Mutations of an antibody Fv modelled against HosA

The binder, an antibody Fv, covered a largely helical surface of HosA, a transcriptional regulator from Alphaproteobacteria. Nearby strands and loops completed the site, where acidic and other polar side chains surrounded a small nonpolar patch. Nothing was measured in the laboratory: the structures and the effects of mutations were all computed.

Target sequence: MTKQLPSTDRSLPIALLRARERVMGPIRALLSDADLTEQQWRVLRVVQESGDIDPTQISEQACLLLPSLTRILQKLEDKGLIQREKDQMDRRRQIVRITPAGEQIIDDNLEASLAVIENTRTKMGPERYEALLDLLNELNRKGD

Starting Fv: VH: EVQLVESGGGLIQPGGSLRLSCVVSGFPISKQRMSWIRQAPGKGLEWVSVIVVTGRTRYADSVKGRFTISRDSSQNTLYLQMNSLRAEDTAVYYCARQSLYLGAWGQGTLVTVSS VL: DIQMTQSPSPLSASVGDRVTITCQASQDIRYFLNWYQQKPGKAPKLLIHDADKLGAGVPSRFSGSGSGTDFTFTISSLQPEDIATYYCQQYGSYPLTFGGGTKVEIK

This is the structural model for those sequences.
């Protein structure tokens, strides 16, 4: 008996990759003008939203493996966009915080980033956009 | 033309409260980081607080818990609510537009905290 | 917090002199340093940003240099209108901090 995979249009992993590229294309172009990769932007956003945060938490929230995150954190620190310090309560832990330059990068690109998101939302319609997010969040939950 | 005008300073006793205002024209304050900086008489400059475009706020340790920065986008006005005032809070208070530097400043308003 | 140590803390010079003010940060702030001029009774005015970039409309006799922890501000030929207090300011980390100021006077 021959088993067949779904067509690429009905393959969830491929559909997710295609959708991600569609959404990220305009954002990637915007970030390139700011000399940032999408991963650097994602990490910077997580750090800014969280305040003081450790690398393990960043890895989870930004969906990055620790080796990749370590390289990104070093690059962001080299650019002066974040700062890493030892935790006062536990000297074996690091905390990561955003710098004034890092907040400037987010502030400078906020309006354009929101416009990209709003364009997608308008094309899908607000109700379908929110339904998509609900389903993606459901898919991402661990518990069966 | 960019213009920042502070008001609300005055003489107050220790423990009192004041609210400073900074009326801005020439740009929308909701799209810029806005800061308060102070200068005690005859002394240097001290950064006090910032409100960033996303609305997050930060404070110098010397004022954290006592001062609150806020803004009203419809009136294009920045505020500094100062509670539990102390003698060491005596200063001229400036509002400023903050990029990577403080490029546009008001002329300041004097706050004097004295018994 | 990053401490900024500024020297000299007053300075007297003659018109035409080269004036040099230094600023030292307590930790590496890369090039994230600005210089301001403040005349009596006035708000500060930006002169140099990012260690060595001249602000808009600022005369070319003003310059800055340095990186890391040690920074220098120079007036190549002091003019009478340059009587003021000069401040360095770092933006490498929150909180933003200023040097103690250098009052420049004509002798």
């Amino acid at each position: 008996m021959t088993k067949q995979l779904p067509s690429t249009d009905r393959s969830l992993p491929i559909a997710l990759l295609r959708a991600r590229e569609r959404v990220m294309g305009p954002i990637r172009a915007l970030l390139s003008d700011a000399d940032l990769t999408e991963q650097q932007w994602r990490v910077l956003r997580v750090v800014q939203e969280s305040g003081d945060i450790d690398p393990t938490q960043i890895s989870e929230q930004a969906c990055l493996l620790l080796p990749s995150l370590t390289r990104i954190l070093q690059k962001l620190e080299d650019k002066g966009l974040i700062q890493r310090e030892k935790d006062q309560m536990d000297r074996r832990r690091q905390i990561v915080r955003i710098t004034p330059a890092g907040e400037q990068i987010i502030d400078d690109n906020l309006e354009a980033s929101l416009a990209v998101i709003e364009n997608t939302r308008t094309k899908m319609g607000p109700e379908r956009y929110e339904a998509l997010l609900d389903l993606l969040n459901e898919l991402n939950r661990k518990g069966d | 033309e960019v213009q920042l005008v502070e008001s609300g300073g005055g003489l107050i006793q220790p423990g009192g409260s004041l609210r400073l205002s900074c009326v801005v024209s020439g740009f929308p304050i909701s799209k810029q980081r806005m800061s308060w900086i102070r200068q005690a008489p005859g002394k240097g400059l001290e950064w006090v607080s910032v409100i960033v475009v996303t609305g997050r706020t930060r404070y110098a340790d010397s004022v954290k818990g006592r001062f609150t920065i806020s803004r009203d986008s419809s009136q294009n006005t920045l505020y500094l609510q100062m509670n539990s005032l102390r003698a060491e809070d005596t200063a001229v208070y400036y509002c400023a537009r903050q990029s990577l530097y403080l490029g546009a400043w008001g002329q300041g308003t004097l706050v004097t905290v004295s018994s | 917090d990053i401490q900024m140590t500024q020297s000299p803390s007053p300075l007297s010079a003659s018109v035409g002199d080269r004036v040099t003010i230094t600023c030292q940060a307590s930790q590496d702030i890369r090039y994230f340093l600005n210089w301001y001029q403040q005349k009596p009774g006035k708000a500060p005015k930006l002169l140099i940003h990012d260690a060595d970039k001249l602000g808009a409309g600022v005369p070319s006799r003003f310059s800055g240099s340095g990186s890391g922890t040690d920074f220098t501000f120079t007036i190549s030929s002091l003019q009478p209108e340059d009587i003021a207090t000069y401040y360095c300011q770092q933006y490498g980390s929150y909180p933003l901090t200023f040097g103690g100021g250098t009052k420049v006077e004509i002798k």

Numbering is sequential along each chain. H: and L: mark the binder's heavy and light chains, and unprefixed residues belong to the target. Each design was made from and compared with the current lead, initially the starting Fv.

Design 1. L:Y94G removed a CDR-L3 tyrosine that lay against Thr99, Pro100 and Glu103 and hydrogen-bonded to Glu103. The mutation was predicted to be strongly deleterious. No reliable binding arrangement emerged, probably because glycine could not replace the broad contact surface of the ring.

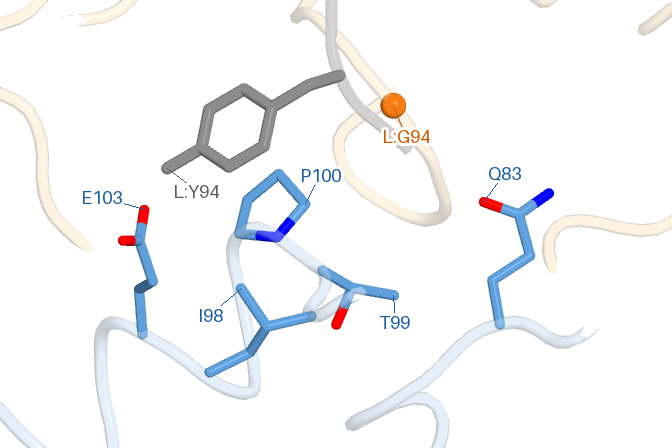
L:Y94G laid onto the earlier design's pose near Thr99, Pro100 and Glu103, with the old side chain gray, the new residue orange and target residues blue. Only one of the repeated predictions is pictured each time, with dashes for its possible hydrogen bonds; only those that persist from model to model count as bonds in the text.

Design 2. H:R56N shortened a CDR-H2 arginine that rested on Gln48 and hydrogen-bonded to the backbone of Gln48 and Glu49. The predicted effect was neutral, and the current lead stayed. H:Asn56 kept the Gln48 backbone bond, while H:Val53 gained a backbone bond to Asp107 and L:Tyr91 met Pro100. These gains may have offset the lost contacts.

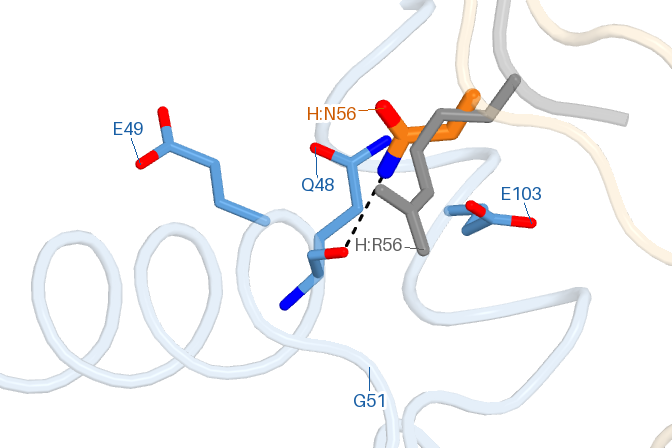
H:R56N with Gln48, Glu49, Gly51 and Glu103.

Design 3. In CDR-L3, L:S93N replaced a serine hydrogen-bonded to Gln83. This was predicted to be neutral and was not retained. The longer amide bonded to Gln83 and Glu85 and lay against Gln83, and the H:Val53 backbone again bonded to Asp107. Extra polar contacts may have added little because water could satisfy the same groups.

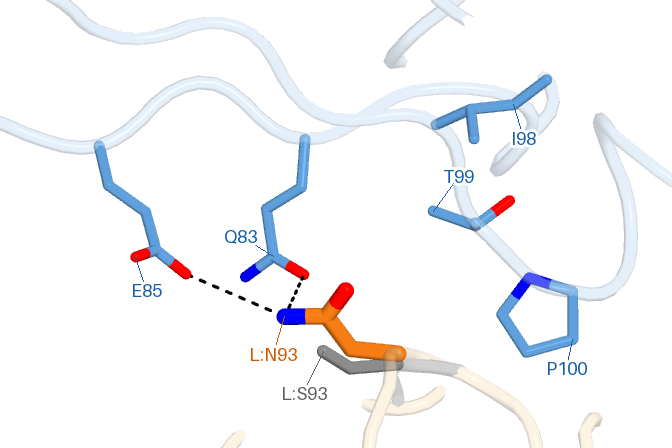
L:S93N with Gln83, Glu85 and Pro100.

Design 4. H:K31Y, H:V52K and H:S99Q were combined, one in each heavy-chain CDR. H:Lys31 had formed a salt bridge with Glu111, H:Val52 had leaned on Glu103, and H:Ser99 had grazed Gln104. Together they were predicted to be neutral, leaving the current lead in place. H:Tyr31 found no stable partner and H:Gln99 remained marginal, but H:Lys52 and H:Arg33 both gained salt bridges to Glu103. Packing on Asp107 was lost, so gains and losses plausibly cancelled.

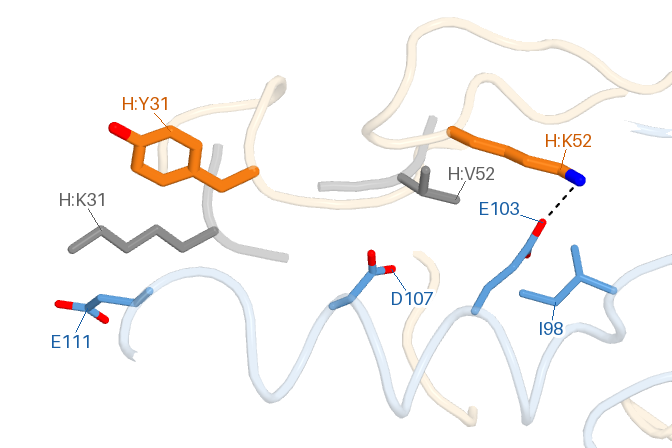
H:V52K and H:K31Y with Glu103, Asp107 and Glu111.

Design 5. H:T54N altered a CDR-H2 threonine hydrogen-bonded to Gln48. The prediction was neutral, so threonine was kept. Asparagine also bonded to Gln48, suggesting that either small polar side chain could serve.

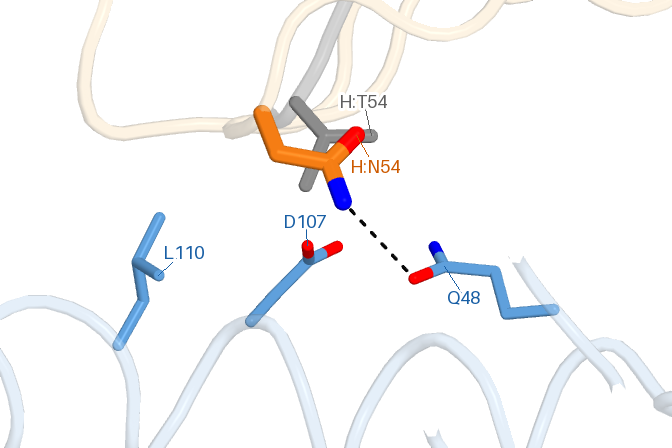
H:T54N with Gln48, Asp107 and Leu110.

Design 6. L:Y94R put arginine in place of the tyrosine spanning Thr99, Pro100 and Glu103. A strongly deleterious effect was predicted, and the Fv could not be placed with confidence. Although arginine could in principle pair with Glu103, this result and the glycine variant suggested that the aromatic ring mattered more than size or hydrogen bonding alone.

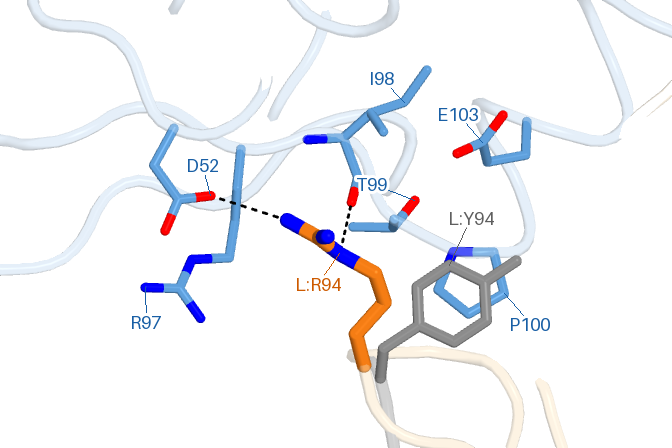
L:Y94R with Arg97, Thr99, Pro100 and Glu103.

Design 7. H:R33L, H:L100D and L:Q27T were introduced together. In CDR-H1, H:Arg33 had bonded to Gln104 and the Pro100 backbone and formed a salt bridge with Asp107. H:Leu100 in CDR-H3 had rested on Ala101 and Gln104, and L:Gln27 in CDR-L1 had only brushed Gln83. The set was predicted to be strongly deleterious and gave no dependable model of the complex. Removing positive charge and adding negative charge beside an acidic helix may have contributed, but no mutation was isolated.

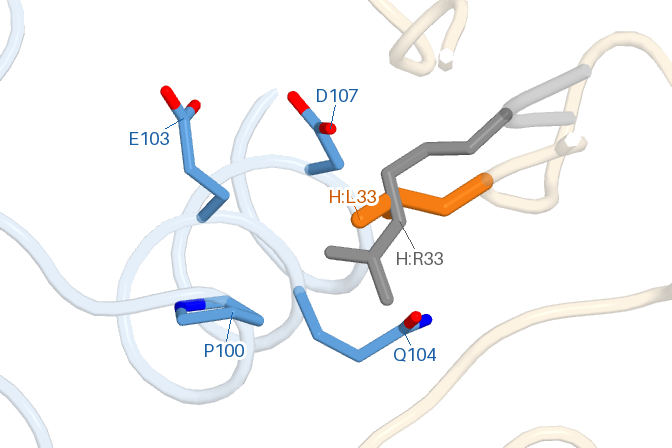
H:R33L with Pro100, Glu103, Gln104 and Asp107.

Design 8. H:V53N and H:R58N in CDR-H2 accompanied L:R30Y in CDR-L1. H:Val53 had packed against Asp107, H:Arg58 had formed a salt bridge with Glu103, and L:Arg30 had touched Asp78 and bonded to the Glu77 backbone. The prediction was strongly deleterious, with the binding orientation left uncertain. Disturbing several contact regions at once may have been responsible, although the individual effects could not be separated.

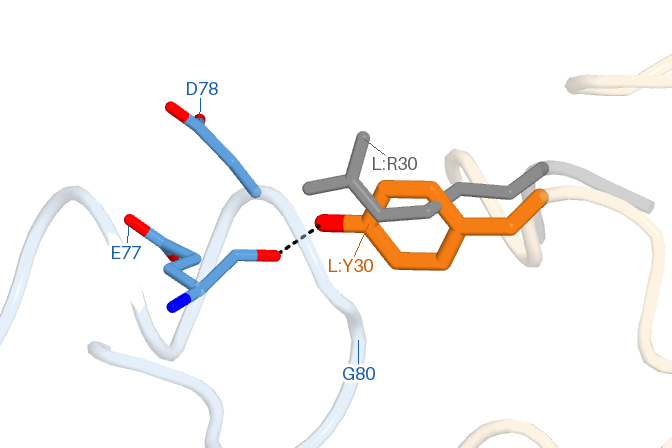
L:R30Y with Glu77, Asp78 and Gly80.

Design 9. H:L100N made a polar residue of the CDR-H3 leucine lying on Ala101 and Gln104. It was predicted to be beneficial and became the current lead. H:Asn100 kept only the Gln104 contact, while L:Tyr91 settled against Pro100 and Ala101, and H:Arg33 against Glu103. The smaller, uncharged side chain may have let the light-chain ring approach the nonpolar patch.

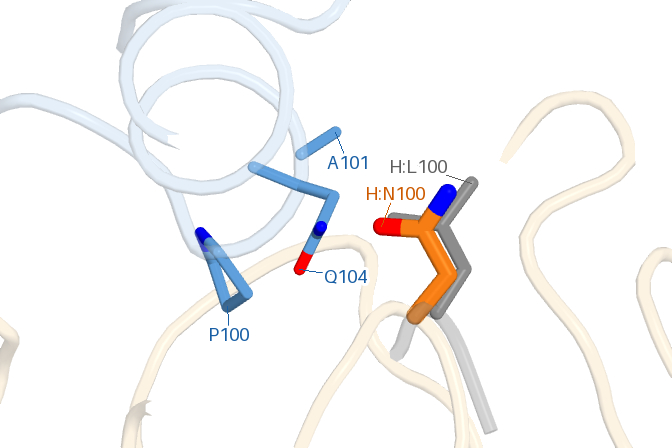
H:L100N with Pro100, Ala101 and Gln104.

Design 10. L:R30L replaced a CDR-L1 arginine that, in the current lead, bonded to the Asp78 backbone and lay on Gly80. A beneficial effect was predicted, and the mutation was carried forward with H:L100N. Leucine only skimmed Asp78, Lys79 and Gly80, and L:Ser93 lost its bond to Gln83, so the contacts did not explain the gain.

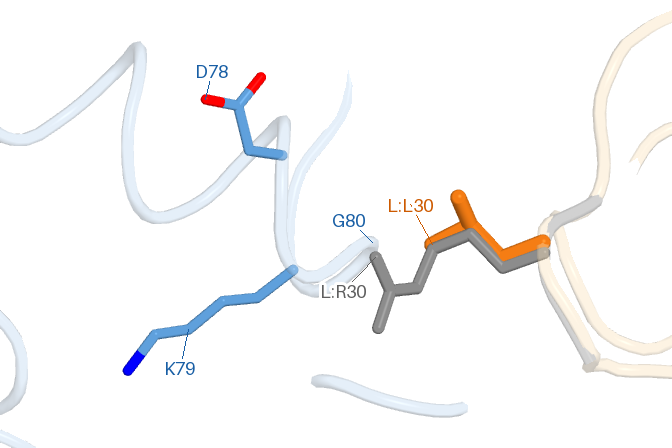
L:R30L with Asp78, Lys79 and Gly80.

Design 11. H:R56N was applied to the new current lead, where the arginine bonded to the Glu49 backbone. This time it was predicted to be deleterious and was dropped. H:Asn56 bonded to the Gln48 backbone instead. Although contacts with Gln48, Gln83 and Asp107 returned elsewhere, Glu103 lost its H:Arg33 salt bridge and H:Val52 packing, and H:Arg58 released the Ile98 backbone. The cost of this mutation apparently depended on the surrounding interface.

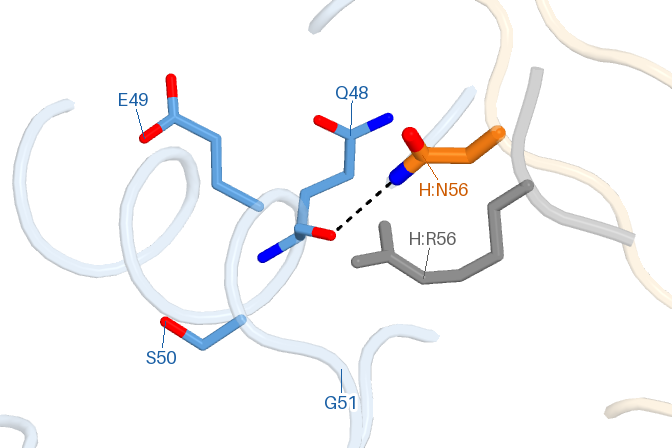
H:R56N with Gln48, Glu49, Ser50 and Gly51.

Design 12. L:L96F enlarged a CDR-L3 leucine in contact with Pro100. The change was predicted to be strongly deleterious. Phenylalanine still touched Pro100, and contacts with Asp107 and Gln83 reappeared elsewhere, but H:Arg33 and H:Val52 no longer packed against Glu103, and H:Arg58 lost its Ile98 bond. The bulkier ring may have displaced the neighboring heavy chain.

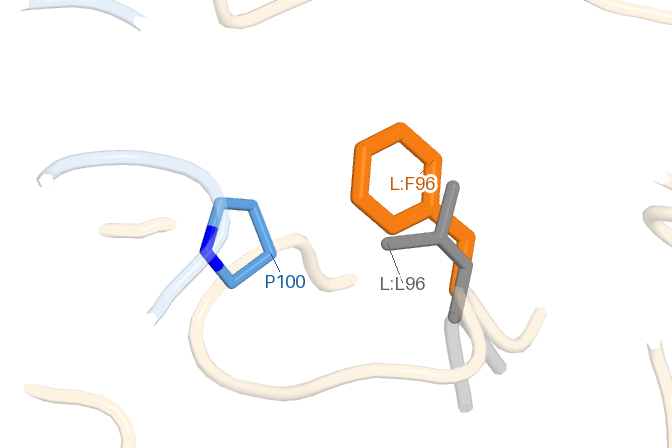
L:L96F with Pro100.

Design 13. L:F32A truncated the CDR-L1 phenylalanine covering Gly80 and Ala101. The predicted effect was strongly deleterious, and no trustworthy complex was obtained. Such small target residues leave a shallow surface that a ring can cover but a methyl group probably could not reach.

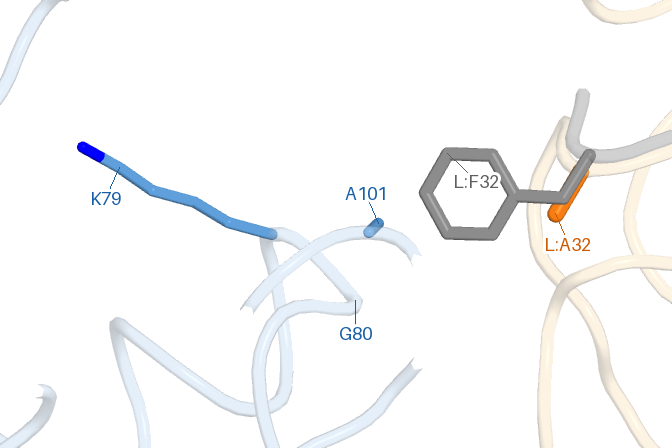
L:F32A with Lys79, Gly80 and Ala101.

Design 14. H:R33A, H:R58Y and L:S93N were combined. H:Arg33 had formed salt bridges with Glu103 and Asp107 and bonded to Gln104 and the Pro100 backbone. H:Arg58 had bonded to the Ile98 backbone, and L:Ser93 had lightly touched Gln83 and Pro100. The combination was predicted to be beneficial and became the current lead. H:Ala33 only grazed Asp107, while H:Tyr58 and L:Asn93 lay against and hydrogen-bonded to Glu103 and Gln83, respectively. H:Val53 and H:Thr54 gained bonds to Asp107 and Gln48, and L:Tyr94 regained Thr99 but lost its Glu103 bond. Closer packing may have compensated for the missing salt bridges, though no single mutation could be credited.

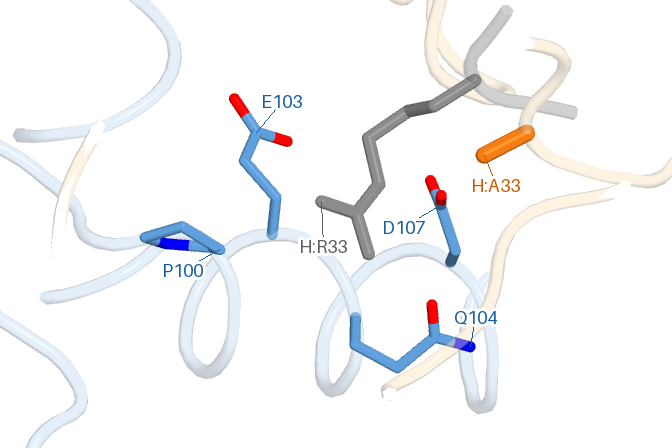
H:R33A with Pro100, Glu103, Gln104 and Asp107.

Design 14 was the best overall, carrying H:R33A, H:R58Y, H:L100N, L:R30L and L:S93N. Its interface was modelled with confidence, and it was predicted to be far better than the starting Fv.

Final Fv: VH: EVQLVESGGGLIQPGGSLRLSCVVSGFPISKQAMSWIRQAPGKGLEWVSVIVVTGRTYYADSVKGRFTISRDSSQNTLYLQMNSLRAEDTAVYYCARQSNYLGAWGQGTLVTVSS VL: DIQMTQSPSPLSASVGDRVTITCQASQDILYFLNWYQQKPGKAPKLLIHDADKLGAGVPSRFSGSGSGTDFTFTISSLQPEDIATYYCQQYGNYPLTFGGGTKVEIK

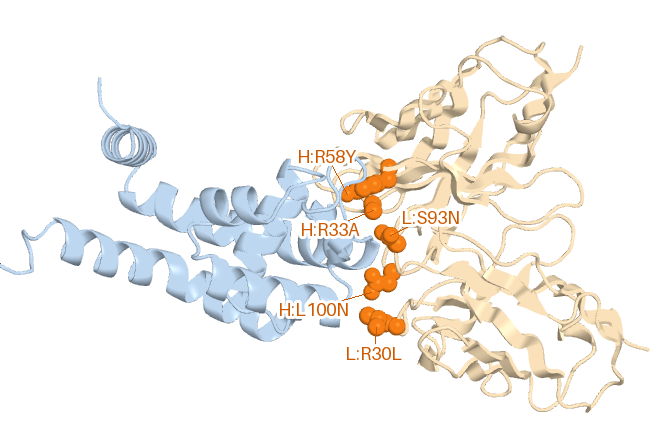
The final complex, with the target pale blue, the binder pale orange and side chains differing from the start as orange spheres.

Overall, the predictions favored close-fitting light-chain cover for Gly80, Thr99, Pro100 and Ala101: aromatic rings at L:Phe32, L:Tyr91 and L:Tyr94, with the smaller L:Leu96 beside them. They preferred asparagine to leucine at H:100, against Gln104, and leucine to arginine at L:30. The polar surroundings were met by H:Val52 and H:Tyr58 at Glu103, H:Val53 at Asp107, H:Lys31 at Glu111, H:Thr54 and H:Arg56 at Gln48, and L:Asn93 at Gln83. Salt bridges to Glu103 and Asp107 appeared dispensable in that setting, and added polar contacts did not guarantee a gain. The predictions argued against removing the ring at L:32 or L:94, enlarging L:96 to phenylalanine, or shortening H:56 to asparagine once H:L100N and L:R30L were present.